# Designing a minibinder against an RCK N-terminal domain-containing protein

The target is an RCK N-terminal domain-containing protein from Chloroflexota.

Target sequence: MRIWLIGAGTKGTEALRQLQKNADIEVIVSDPTPRPKAVEEGVIGQVDHVEVVTQANINTLARRIRPDLILIDTSQENRHLGRVSGGQALSEALFYEIAATSDYPCLLI

Starting binder: DVVFLGSIKGYFFRVEWEYKDGILYVDVFARPKGEPKPRSARYVLPVDEDELVLAIIFFVADFIKELRQ

Co-folded model of the target and the binder:
């Protein structure tokens, strides 16, 4: 099973720790920064893609990755997507729009 | 209790879960577009605390397979 993890922040790091226990799971990791929490804590050596995932590119990227399931880390506020400081409700709406745009199954974590 | 939201092709499904006394309880709910009744599934398994996300992901994958198009 191939999992595409979008965001390697708090929730994404915890998911990675658990997913790595199953050898039949391949995790592809994207984060807008090269050193997210999962890298800083040594859970992974590097992200697979340093990229901002948005509603505009998620399907193009997913066709290359071919995931069975997409995990979206909502605990790391992607301020680059919303550009709204302190706008948690707007940030949540952006995560919902990304998931709703995806042609591949998404789970917001 | 923790709630996750899932999405497949523009409709959402809800995942509620609880972990108590070594037992994971997962409920998944969806209302597929054009269907008169919601669909749901309940999963109850003993699981180690450090495998909760893994187990939930397998249950969600199974639920999606049952929804499948």

All structures and binding effects here are computed, not measured, and reflect how a prediction model judges the interface.

## 1. G6→A

Problem: Binder loop residue G6 grazes target C106 and L107. What does G6→A do?

Solution: The mutant ranks lower than the start, which remains the running best. A6 grazes only C106; the loop may need glycine's flexibility.

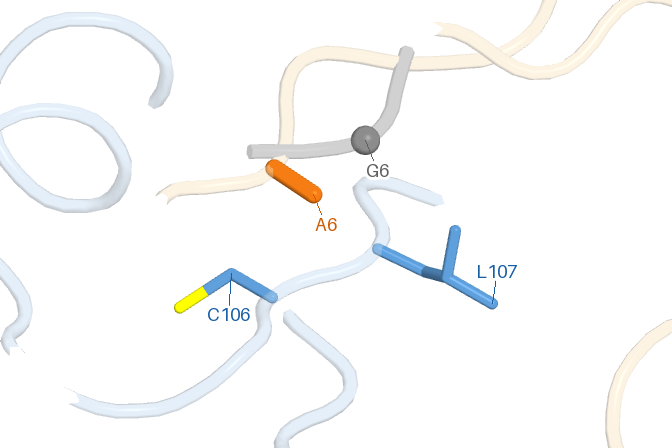
G6→A beside target C106 and L107, with the old side chain gray, the new orange and target residues blue. In every panel, a dashed line is a polar contact in that particular model; the description keeps to bonds found in a majority of the models.

## 2. L5→Y + I57→F + F58→I

Problem: Binder loop residue L5 touches target Y96 and L108. On the binder's helix, I57 meets target L19, L69 and L71, while F58 meets target M1, N22 and I25. How does replacing all three fare?

Solution: A weaker binder is expected. Y5 stops packing against L108, F57 trades L19 for target L107 and I109, and I58 makes little contact. Lost packing may be responsible, though no change is isolated.

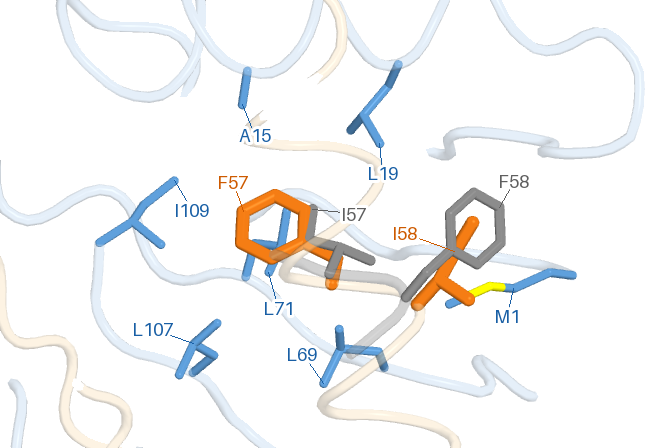
I57→F + F58→I among target M1, L19, L69, L71, L107 and I109.

## 3. F4→V

Problem: F4, on the binder's first strand, rests against target L107 and I109. Does its ring matter?

Solution: The mutant ranks about the same and is not kept. V4 only brushes the target, but binder F13 now meets L107, perhaps compensating.

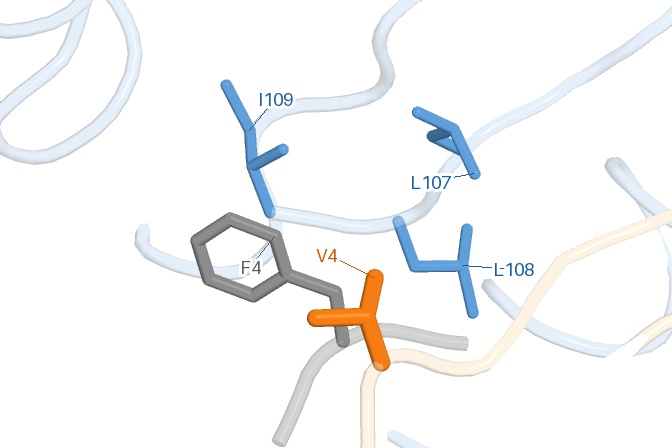
F4→V beside target L107, L108 and I109.

## 4. K9→H

Problem: Binder loop residue K9 lightly touches target S102 and D103. What happens with histidine?

Solution: The change is predicted to impair binding. H9 has no steady contact, and the loop's backbone hydrogen bonds to target C106 and L108 disappear. Lysine's charge near D103 may help position the loop.

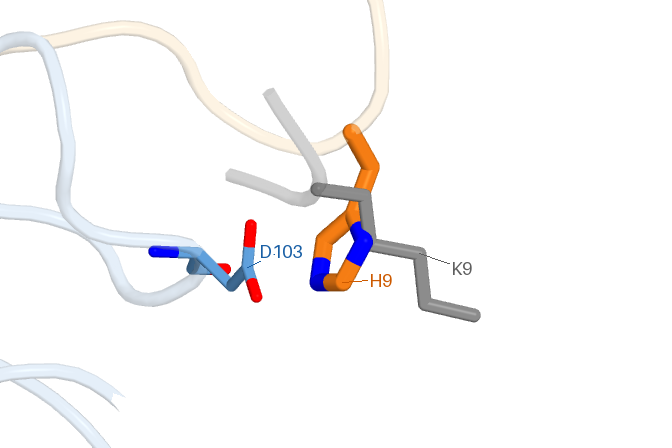
K9→H with target D103, the old binder overlaid on the new pose.

## 5. G6→W

Problem: Binder G6 makes only glancing contact with target C106 and L107. What would tryptophan do in this loop?

Solution: It ranks worse. W6 reaches target A99 and L107, but the backbone bonds to target C106 and L108 break. Together with alanine's result, this suggests that a side chain here disturbs the loop's fit.

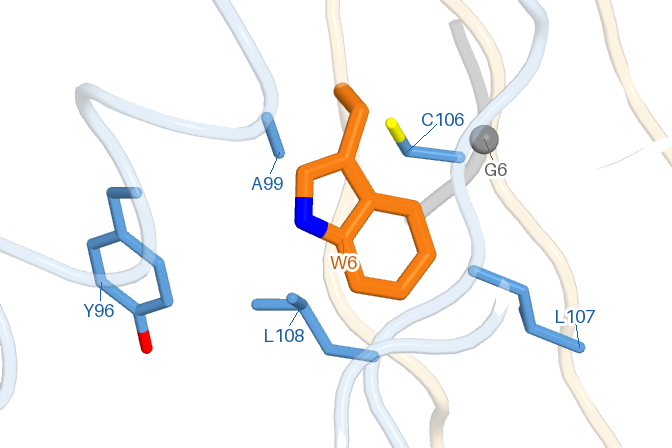
G6→W near target A99, C106, L107 and L108, the old binder overlaid on the new pose.

## 6. S7→T + D50→N + A61→L

Problem: In the binder's loops, S7 hydrogen-bonds to target A99 and C106, and D50 forms a salt bridge with target K21. Binder helix residue A61 has no steady contact. How does this combination rank?

Solution: It ranks lower. T7 preserves serine's contacts and L61 reaches target M1 and L69, but neutral N50 loses the salt bridge, a plausible cost.

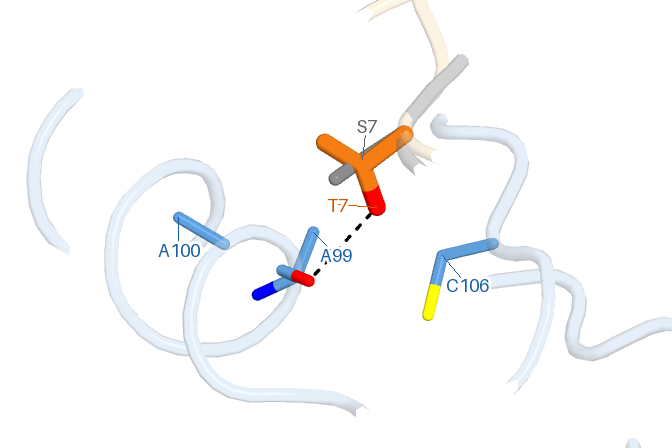
S7→T beside target A99, A100 and C106.

## 7. G10→Y + F12→I + F58→A

Problem: The binder's loop G10 has no steady contact, its strand F12 grazes target Y96, and its helical F58 covers target M1, N22 and I25. What follows from these changes?

Solution: They are predicted to destabilize the complex. None of the new residues holds a contact. Losing the F58 ring seems the likeliest cause, but is not tested alone.

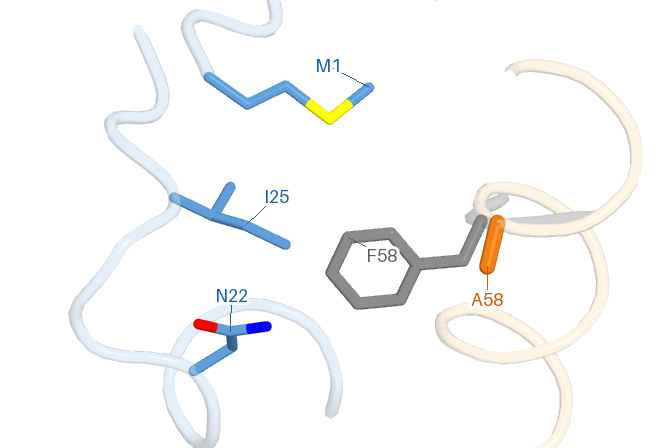
F58→A with target M1, N22 and I25.

## 8. F4→L + S7→T + V53→Y

Problem: Binder F4 touches target L107 and I109, and binder S7 bonds to target A99 and C106. V53, early in the binder's helix, meets target A15 and Q18. How does this mutant fare?

Solution: It ranks far higher and becomes the running best, with all three changes carried forward. L4 retains L107, T7 retains serine's bonds, and Y53 adds target E14 and I109. Tyrosine's longer reach may explain the gain, though the changes cannot be separated.

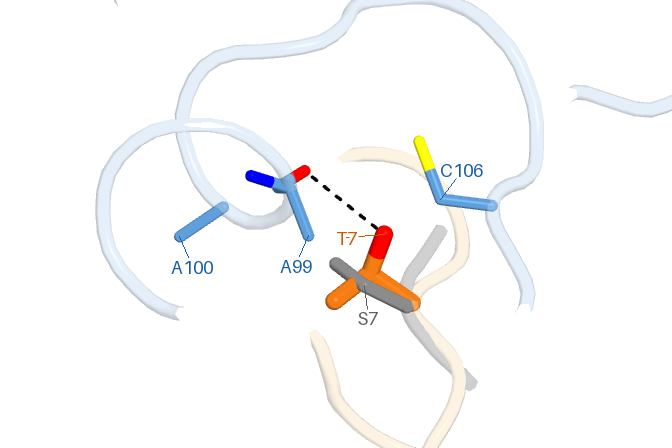
S7→T with target A99, A100 and C106.

## 9. P32→K + I64→L + R68→E

Problem: Binder strand residue P32 has no steady contact, while binder helix residues I64 and R68 lean on target P105. What does replacing them do?

Solution: A much weaker binder is expected. L64 keeps P105, but K32 and E68 hold no contact. The binder's early loop also loses hydrogen bonds to target A99 and L108, suggesting an indirect effect.

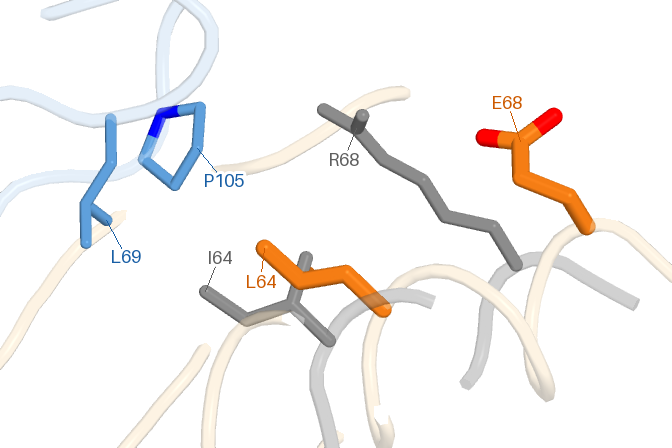
I64→L + R68→E with target L69 and P105.

## 10. I57→V

Problem: Binder helix residue I57 now touches target L19 and L71. What does removing one methyl group do?

Solution: It is predicted to improve binding, and this mutant becomes the running best. V57 keeps both contacts and adds target M1, I3 and L69. The smaller side chain probably lets the helix settle into this hydrophobic patch.

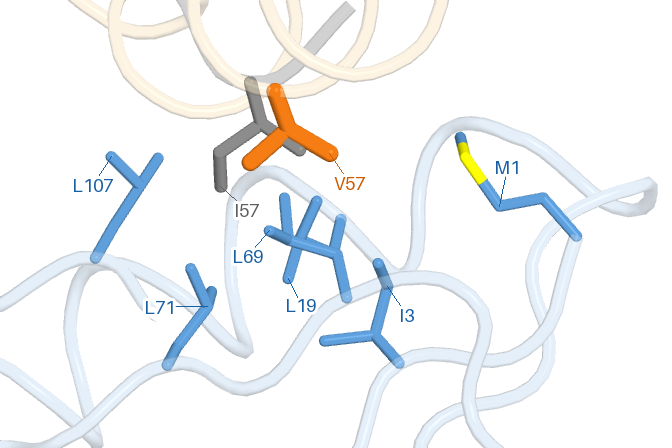
I57→V among target M1, I3, L19, L69 and L71.

## 11. I8→Y

Problem: Binder loop residue I8 just brushes target P105. How does tyrosine compare?

Solution: It ranks far worse. Y8 finds no steady partner, the binder shifts, and its L5 loses both packing and backbone bonding to target L108. The ring may not fit the original arrangement.

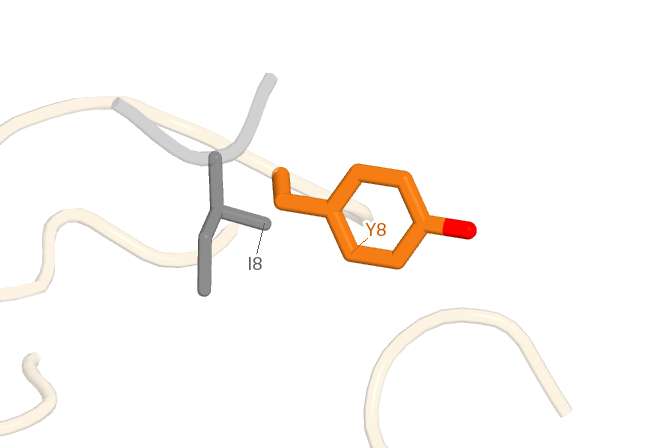
I8→Y, with the old binder overlaid on the new pose.

## 12. D50→N

Problem: Binder loop residue D50 holds target K21 through a salt bridge and a backbone hydrogen bond. What does asparagine do alone?

Solution: The mutant ranks lower. N50 loses both links, and its backbone bonds to target Q18 instead. Since the side chains are similar in size, charge probably matters.

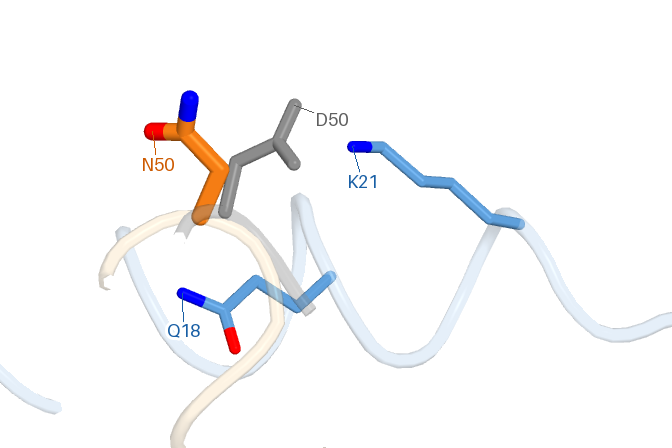
D50→N beside target Q18 and K21.

## 13. F12→R

Problem: F12, on the binder's second strand, now has no steady target contact. What happens with arginine?

Solution: It is predicted to impair binding greatly. R12 hydrogen-bonds to target Y96, but binder L5 stops packing against target L108, and binder K9 loses its salt bridge to target D103. Phenylalanine may support that loop from within the binder.

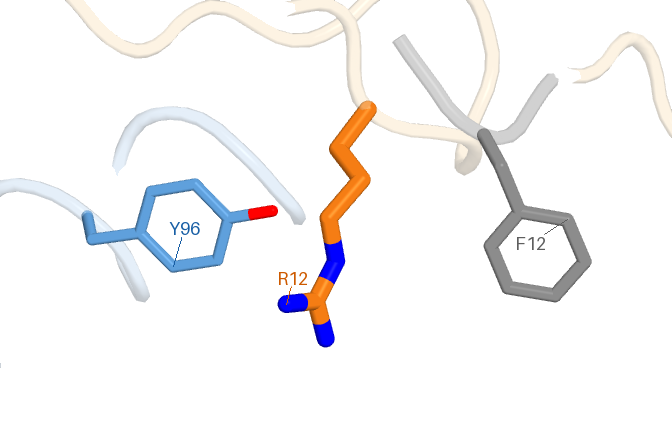
F12→R with target Y96.

## 14. F12→R + E35→G + D50→N

Problem: The binder's strand F12 and loop E35 lack steady contacts, while its D50 pairs with target K21. How do these changes fare together?

Solution: The mutant ranks far lower. R12 and G35 hold no contact, N50 switches to target Q18, and the binder shifts, losing its L5 backbone bond to target L108. Two of these changes rank worse alone, so both probably contribute.

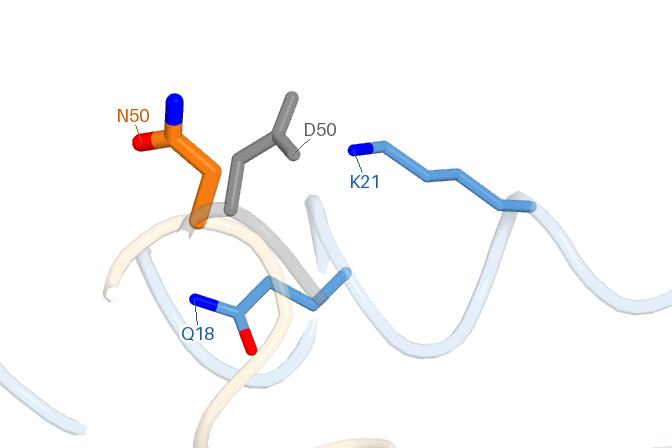
D50→N with target Q18 and K21.

## 15. T7→Y + E49→L + D50→W

Problem: In the binder's loops, T7 nestles against target Y96, A99 and A100, E49 grazes target Q18, and D50 pairs with target K21. What do more hydrophobic residues do here?

Solution: They are predicted to destabilize the complex severely. The binder moves, Y7 loses all of threonine's contacts, and L49 and W50 make only backbone bonds to Q18. Losing two polar anchors is a likely reason.

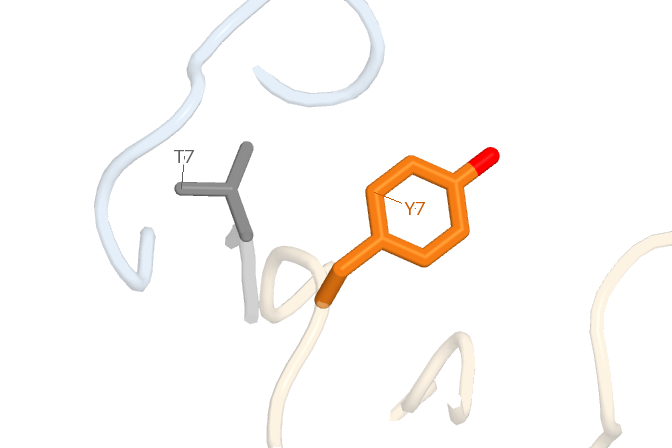
T7→Y, with the old binder overlaid on the new pose.

## 16. E51→G + Y53→R + V57→I

Problem: Binder loop residue E51 brushes target Q18 and K21. On the binder's helix, Y53 meets target E14, A15, Q18 and I109, and V57 fills the patch around target L19. How does this mutant rank?

Solution: It ranks far worse. The binder cannot be placed reliably, so contacts offer no explanation, although V57→I reverses an earlier gain.

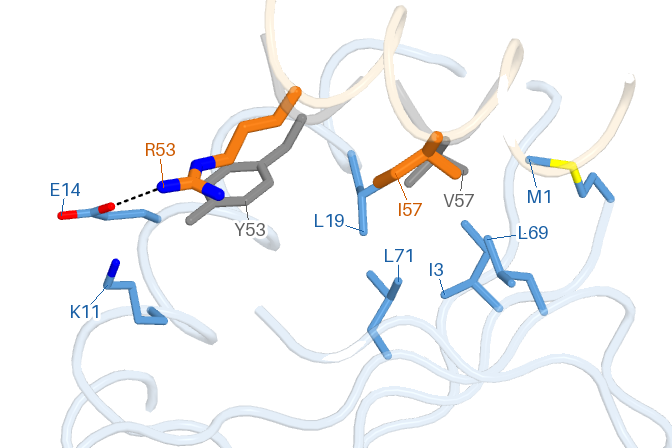
V57→I + Y53→R with target K11, E14, L19, L69 and L71.

## What this target wants

The overall best is mutant 10, which carries F4→L + S7→T + V53→Y + I57→V. Its modelled interface is confident, and it is expected to be a far stronger binder than the start.

Final binder: DVVLLGTIKGYFFRVEWEYKDGILYVDVFARPKGEPKPRSARYVLPVDEDELYLAIVFFVADFIKELRQ

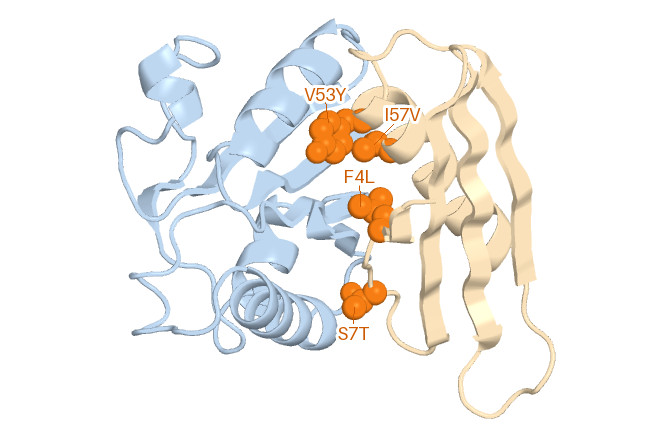
The final complex, with the target pale blue, the binder pale orange and changed side chains as orange spheres.

The predictions favor a binder loop whose backbone pairs with target L108 and C106 through positions 5 and 7. The preferred loop has leucine at 5, glycine at 6, a small hydroxyl side chain at 7, isoleucine at 8 and lysine at 9, facing target D103. Binder position 4 tolerates smaller hydrophobic residues.

They also favor aspartate at binder position 50, opposite target K21, followed by a hydrophobic helix face with compact valine at 57. Aromatic residues at 53 and 58 appear useful, though that evidence comes only from combined changes.

The predictions argue against adding bulk at binder positions 6 and 8, placing arginine at 12, or removing the charge at 50. Here, new contacts do not make up for losing the loop's backbone pairing.